Client: The target is a rhodanese, a sulfur-transfer enzyme, from a Chromatiales bacterium, possibly just one domain of it: MKLKLGSKELVARAEREIETLTPGEVNERIGKEDVLLIDVRDYRELKKEGKIAGSINVPRGLLEFWIDPDSPYYKDFFDQAEEIIFHCALGLRSALAAQTVRKMGFENVSHMGGGFSQWVEDIGQVESVEK

My starting nanobody, numbered sequentially, is: QVQLVESGGGLVQAGDSLRLACAASGIIFDFADMGWFRQAPGKEREYIARITPFTDTTYYADSVKGRYTISRDNAKNTAYLQMNSLKPEDTANYYCAAIVLAPEDGGLFLEYYWGQGTQVTVSS

What is the site like?

Consultant: It is largely helical. Target L90 and L92 offer hydrophobic surface, R44, E45, K48 and E49 form a charged patch facing CDR3, and S117, Q118 and E121 meet CDR2 and the framework. All structures and outcomes here are computed predictions, not measurements.

Client: Taking the best nanobody so far as the parent sequence, is G106Y a downgrade?

Consultant: Yes, a predicted downgrade. This CDR3 glycine only grazes target D42 and R44, and the variant has no reliable pose. Tyrosine may crowd the loop or restrict its backbone.

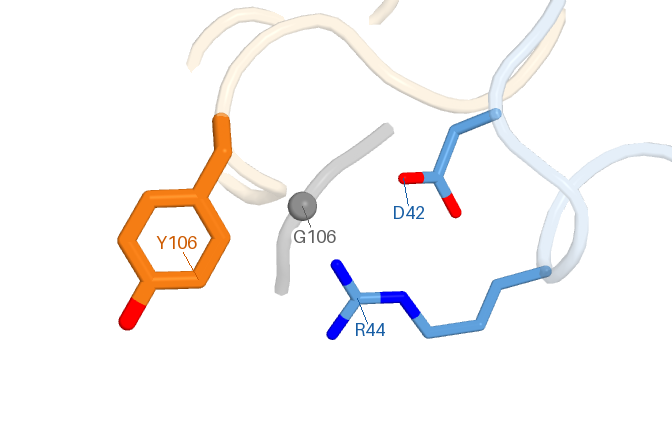
G106Y laid onto the parent's pose near target D42 and R44, with the old residue gray, the new orange and the target's blue. These views use one predicted model apiece and draw its polar contacts as dashes; some don't hold up in repeat predictions, and the text doesn't count them.

Client: Is E104W stronger or weaker?

Consultant: Weaker, by prediction. CDR3's glutamate forms a salt bridge with target K48, which neutral tryptophan cannot replace, and no dependable pose emerges.

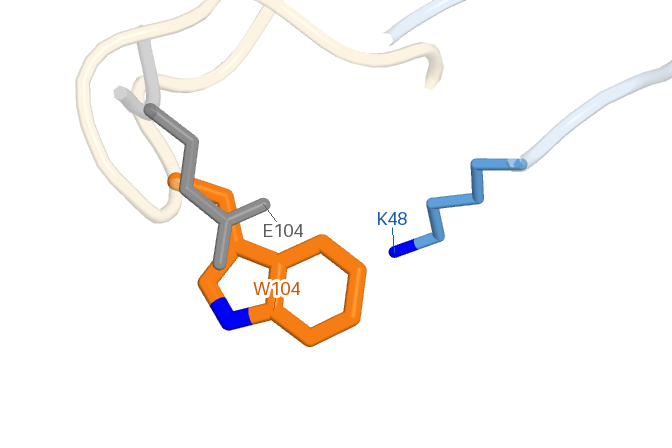
E104W beside target K48.

Client: How does D105G bind compared with the parent sequence?

Consultant: More tightly in the model, so it is kept. The backbone hydrogen bond to target R44 goes, and glycine makes no lasting contact. However, binder L108 leaves target R93 to pack against D42, R44 and E45, suggesting that a more flexible CDR3 settles better.

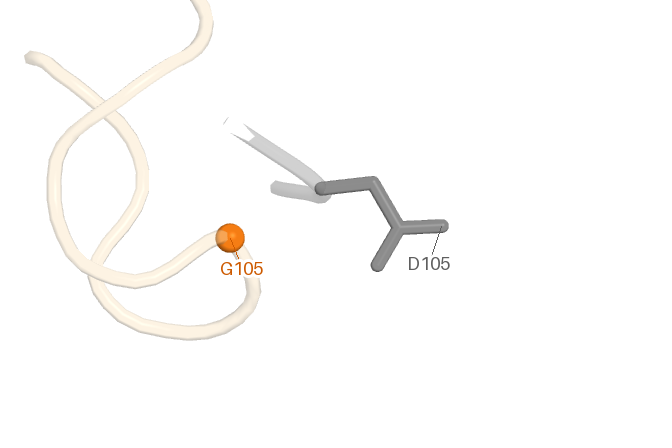
D105G, with the old binder laid onto the new pose and no target residue close enough to draw.

Client: Should F109Y count as a downgrade?

Consultant: Yes, a predicted one. CDR3's phenylalanine lies against target R44, E45 and K48, whereas tyrosine loses E45. The ring probably rests on their hydrocarbon stems, where an added hydroxyl fits poorly.

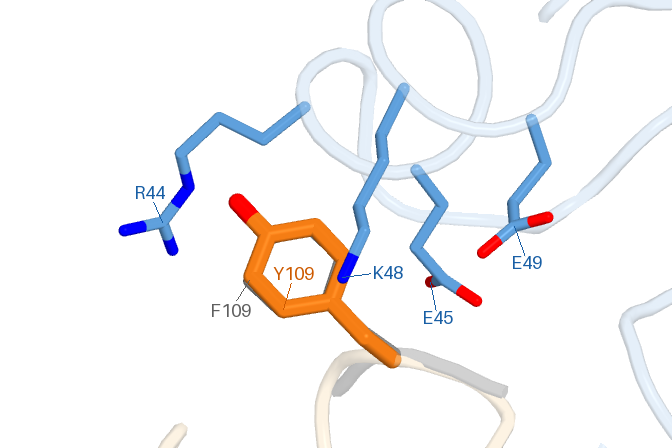
F109Y among target R44, E45, K48 and E49.

Client: Stronger or weaker for I99L?

Consultant: Weaker, as modelled. This CDR3 residue goes from brushing target L90 to brushing S117. The effect may be indirect: CDR2 contacts shift, and binder L108 comes off target R44 and E45.

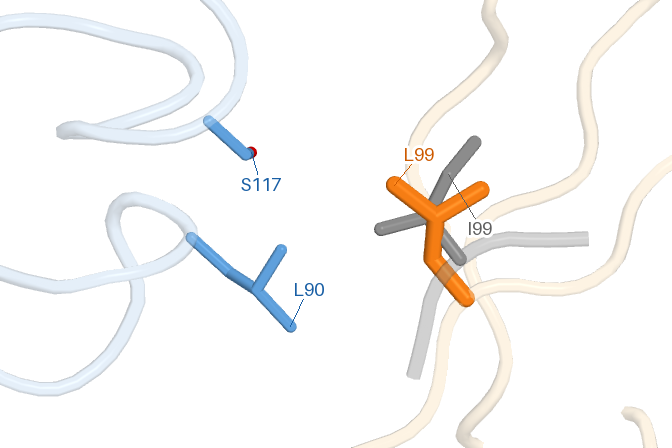
I99L near target L90 and S117.

Client: Describe how R50H compares.

Consultant: It is predicted to bind far more weakly. CDR2's arginine packs against and hydrogen-bonds to target S117 and Q118, including the S117 backbone. Histidine is likely too short for that network and yields no trustworthy pose.

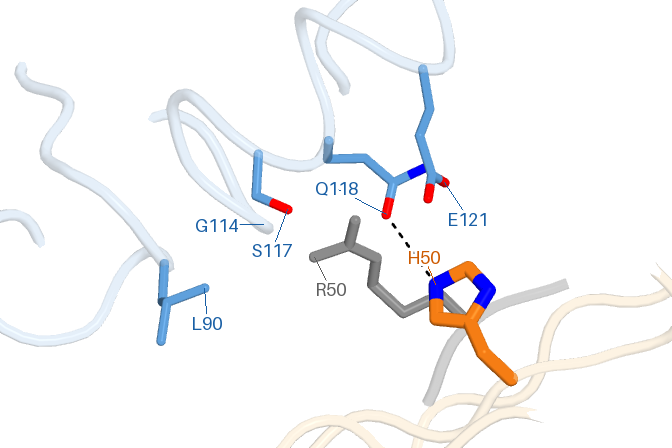
R50H with target L90, G114, S117, Q118 and E121.

Client: Would T55D be a downgrade?

Consultant: Yes, a large predicted downgrade, with no convincing pose. CDR2's threonine touches target A12 and hydrogen-bonds to E15. Aspartate would put a negative charge beside that glutamate, so repulsion is plausible.

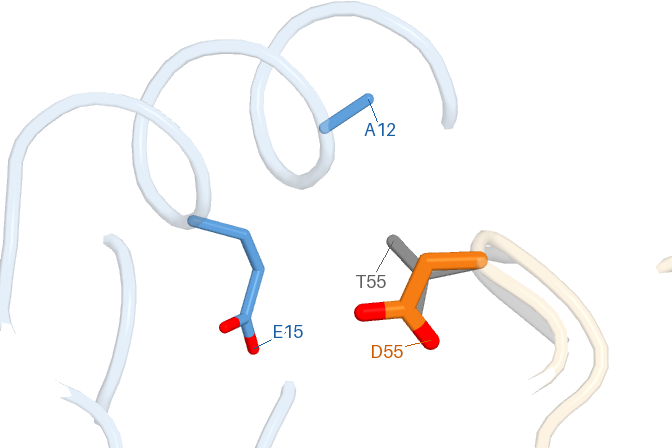
T55D beside target A12 and E15.

Client: Which word fits T57R, stronger or weaker?

Consultant: Stronger, by prediction, and it joins D105G in the parent sequence. Threonine in CDR2 scarcely reaches target E15. The longer, positive arginine forms a salt bridge with it, and both hydrogen-bonds to and packs against target T20.

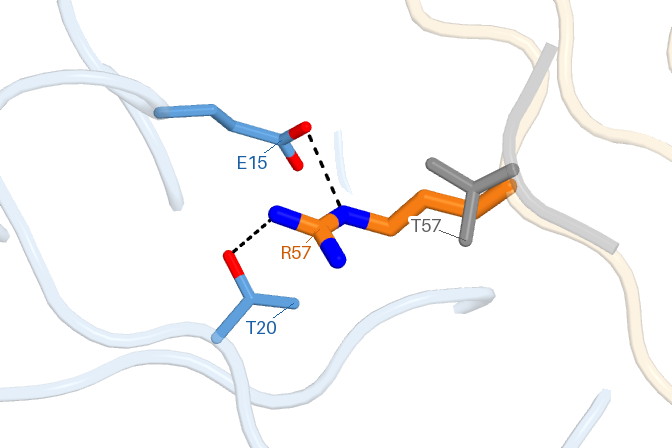
T57R with target E15 and T20.

Client: How does R57Q bind by comparison?

Consultant: More weakly in the model. Glutamine hydrogen-bonds to target E15 but loses the salt bridge and T20. Polarity alone seems a poor replacement for charge and reach.

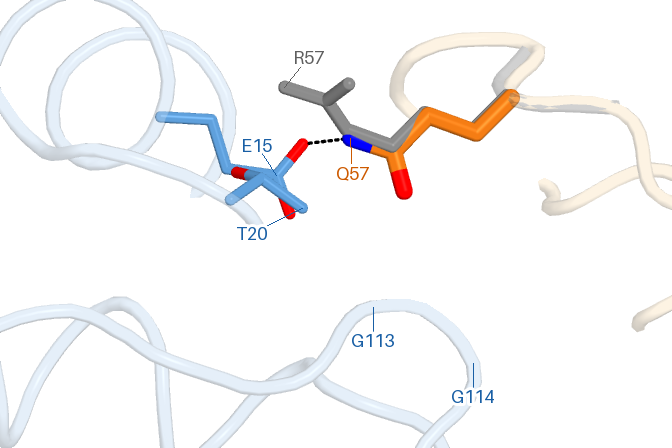
R57Q with target E15, T20, G113 and G114.

Client: Is F109I a downgrade?

Consultant: Yes, a large one in the prediction. Isoleucine keeps target K48 but loses R44 and E45, and several other packing contacts lapse. Taken with tyrosine, this suggests the patch suits a broad, flat, nonpolar ring.

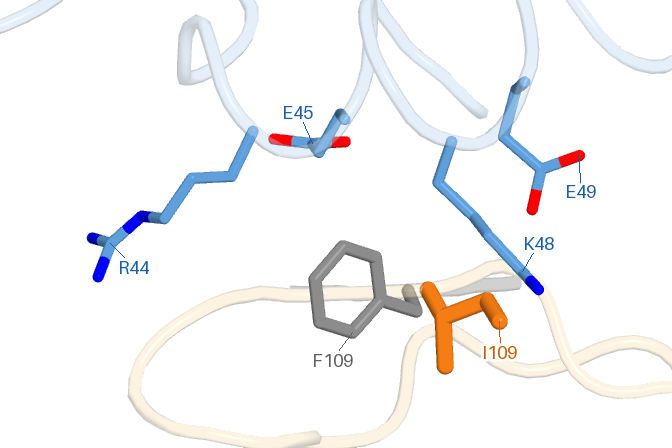
F109I among target R44, E45, K48 and E49.

Client: Is L110M stronger or weaker?

Consultant: Weaker, as computed. CDR3's leucine nestles against target A89, L90 and S117. Methionine picks up E49 but drops L90, so an unbranched chain may fill this spot less well.

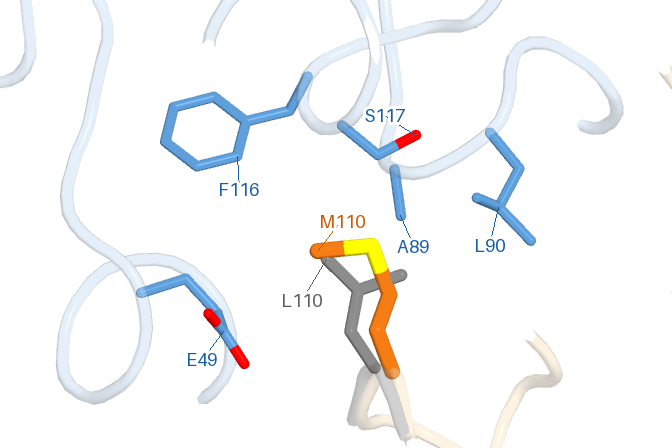
L110M with target E49, A89, L90, F116 and S117.

Client: How does L101K compare with the parent sequence?

Consultant: It is expected to bind more weakly. Like CDR3's leucine, lysine packs against target L90, and it adds a salt bridge to E45. But it sits near positive target R93, and binder L110 loses target S117, which together may outweigh the gain.

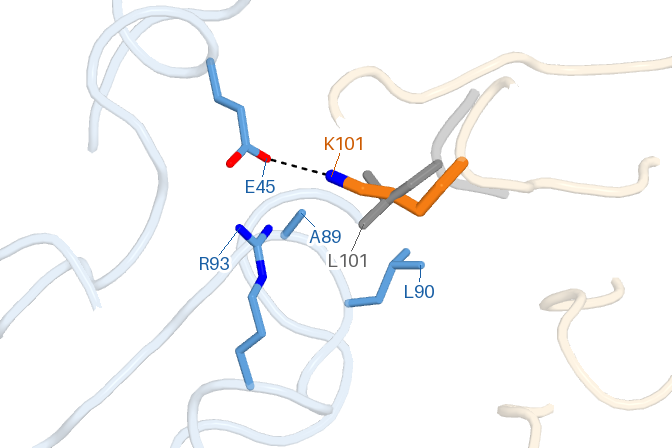
L101K with target E45, A89, L90 and R93.

Client: Does L110F amount to a downgrade?

Consultant: Yes, a large predicted downgrade. Leucine's fit against target A89, L90 and S117 gives way to an uncertain pose, perhaps because the ring is too bulky.

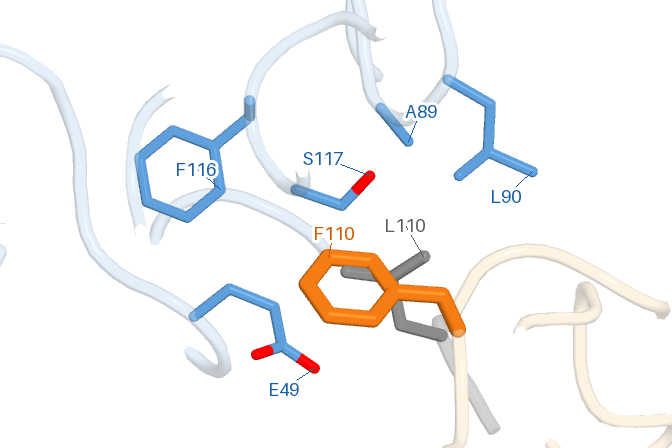
L110F with target E49, A89, L90, F116 and S117.

Client: Stronger or weaker for P53L?

Consultant: Stronger in the model, so it is carried forward. CDR2's proline only skims target L92, while leucine packs against it, a natural hydrophobic pairing. Binder R50 also gains a hydrogen bond to target Q118 and a salt bridge to E121. These gains apparently outweigh binder T55 losing target A12 and its E15 hydrogen bond, and binder L108 losing target R44.

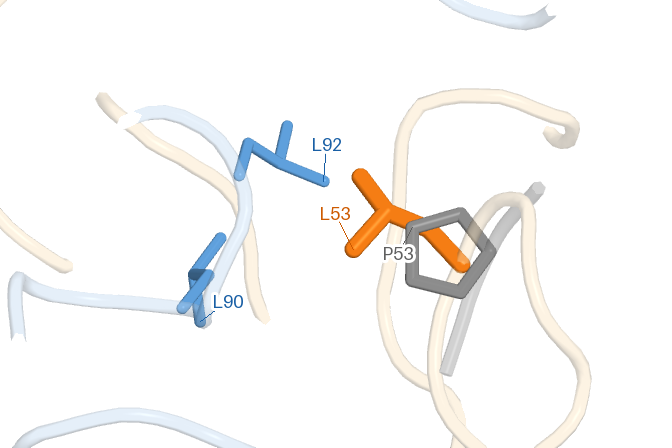
P53L near target L90 and L92.

Client: How does the reversion R57T bind against that parent sequence?

Consultant: More weakly, by prediction. Threonine gives up target E15 and T20, and new CDR3 contacts fail to compensate. Arginine thus appears to matter with binder L53 present too.

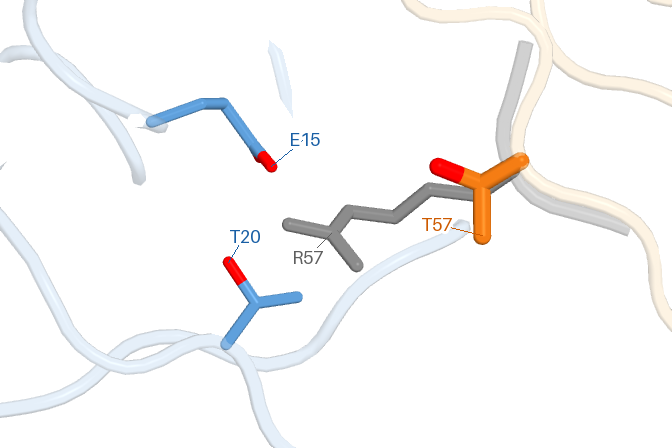
R57T with target E15 and T20.

Client: Should L110K be considered a downgrade?

Consultant: Yes, a large predicted one. The backbone hydrogen bond to target E49 survives, but packing against E49, A89, L90 and S117 disappears. With methionine and phenylalanine, this points to a spot that needs both leucine's shape and its nonpolar character.

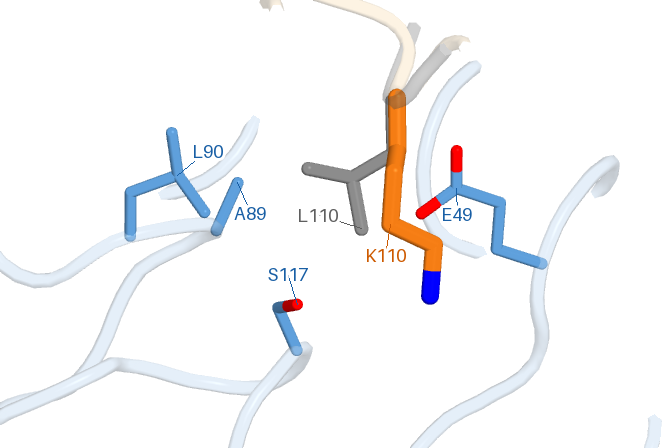
L110K with target E49, A89, L90 and S117.

Client: Which design comes out best overall?

Consultant: P53L/T57R/D105G, which has a confidently modelled interface and is predicted to bind far better than the start: QVQLVESGGGLVQAGDSLRLACAASGIIFDFADMGWFRQAPGKEREYIARITLFTDRTYYADSVKGRYTISRDNAKNTAYLQMNSLKPEDTANYYCAAIVLAPEGGGLFLEYYWGQGTQVTVSS

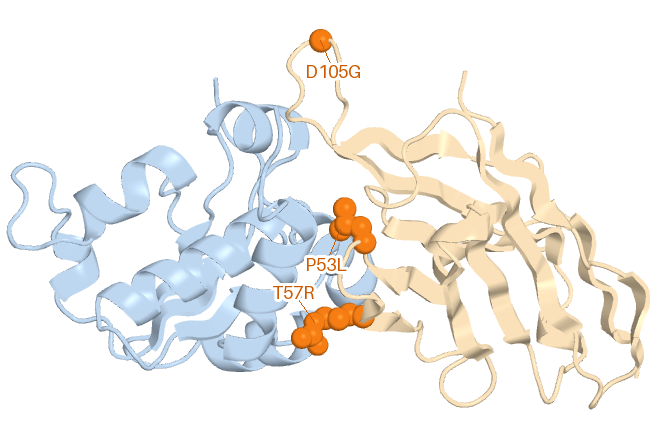
The final complex, target pale blue and binder pale orange, with P53L/T57R/D105G as orange spheres.

Client: So what does this target want from a binder?

Consultant: In CDR2, the predictions favor arginine at 50 for target S117, Q118 and E121, arginine at 57 for target E15 and T20, and leucine at 53 for target L92. In CDR3, they favor leucines at 101 and 110 around target L90, phenylalanine at 109 across target R44, E45 and K48, and retaining isoleucine at 99, glutamate at 104 and glycines at 105 and 106.

They disfavor negative charge near target E15, positive charge at binder 101 or 110, shorter replacements for either arginine, and bulky aromatics at binder 104, 106 or 110. Even conservative substitutions at binder 109 and 110 fare worse, so shape seems to matter alongside chemistry.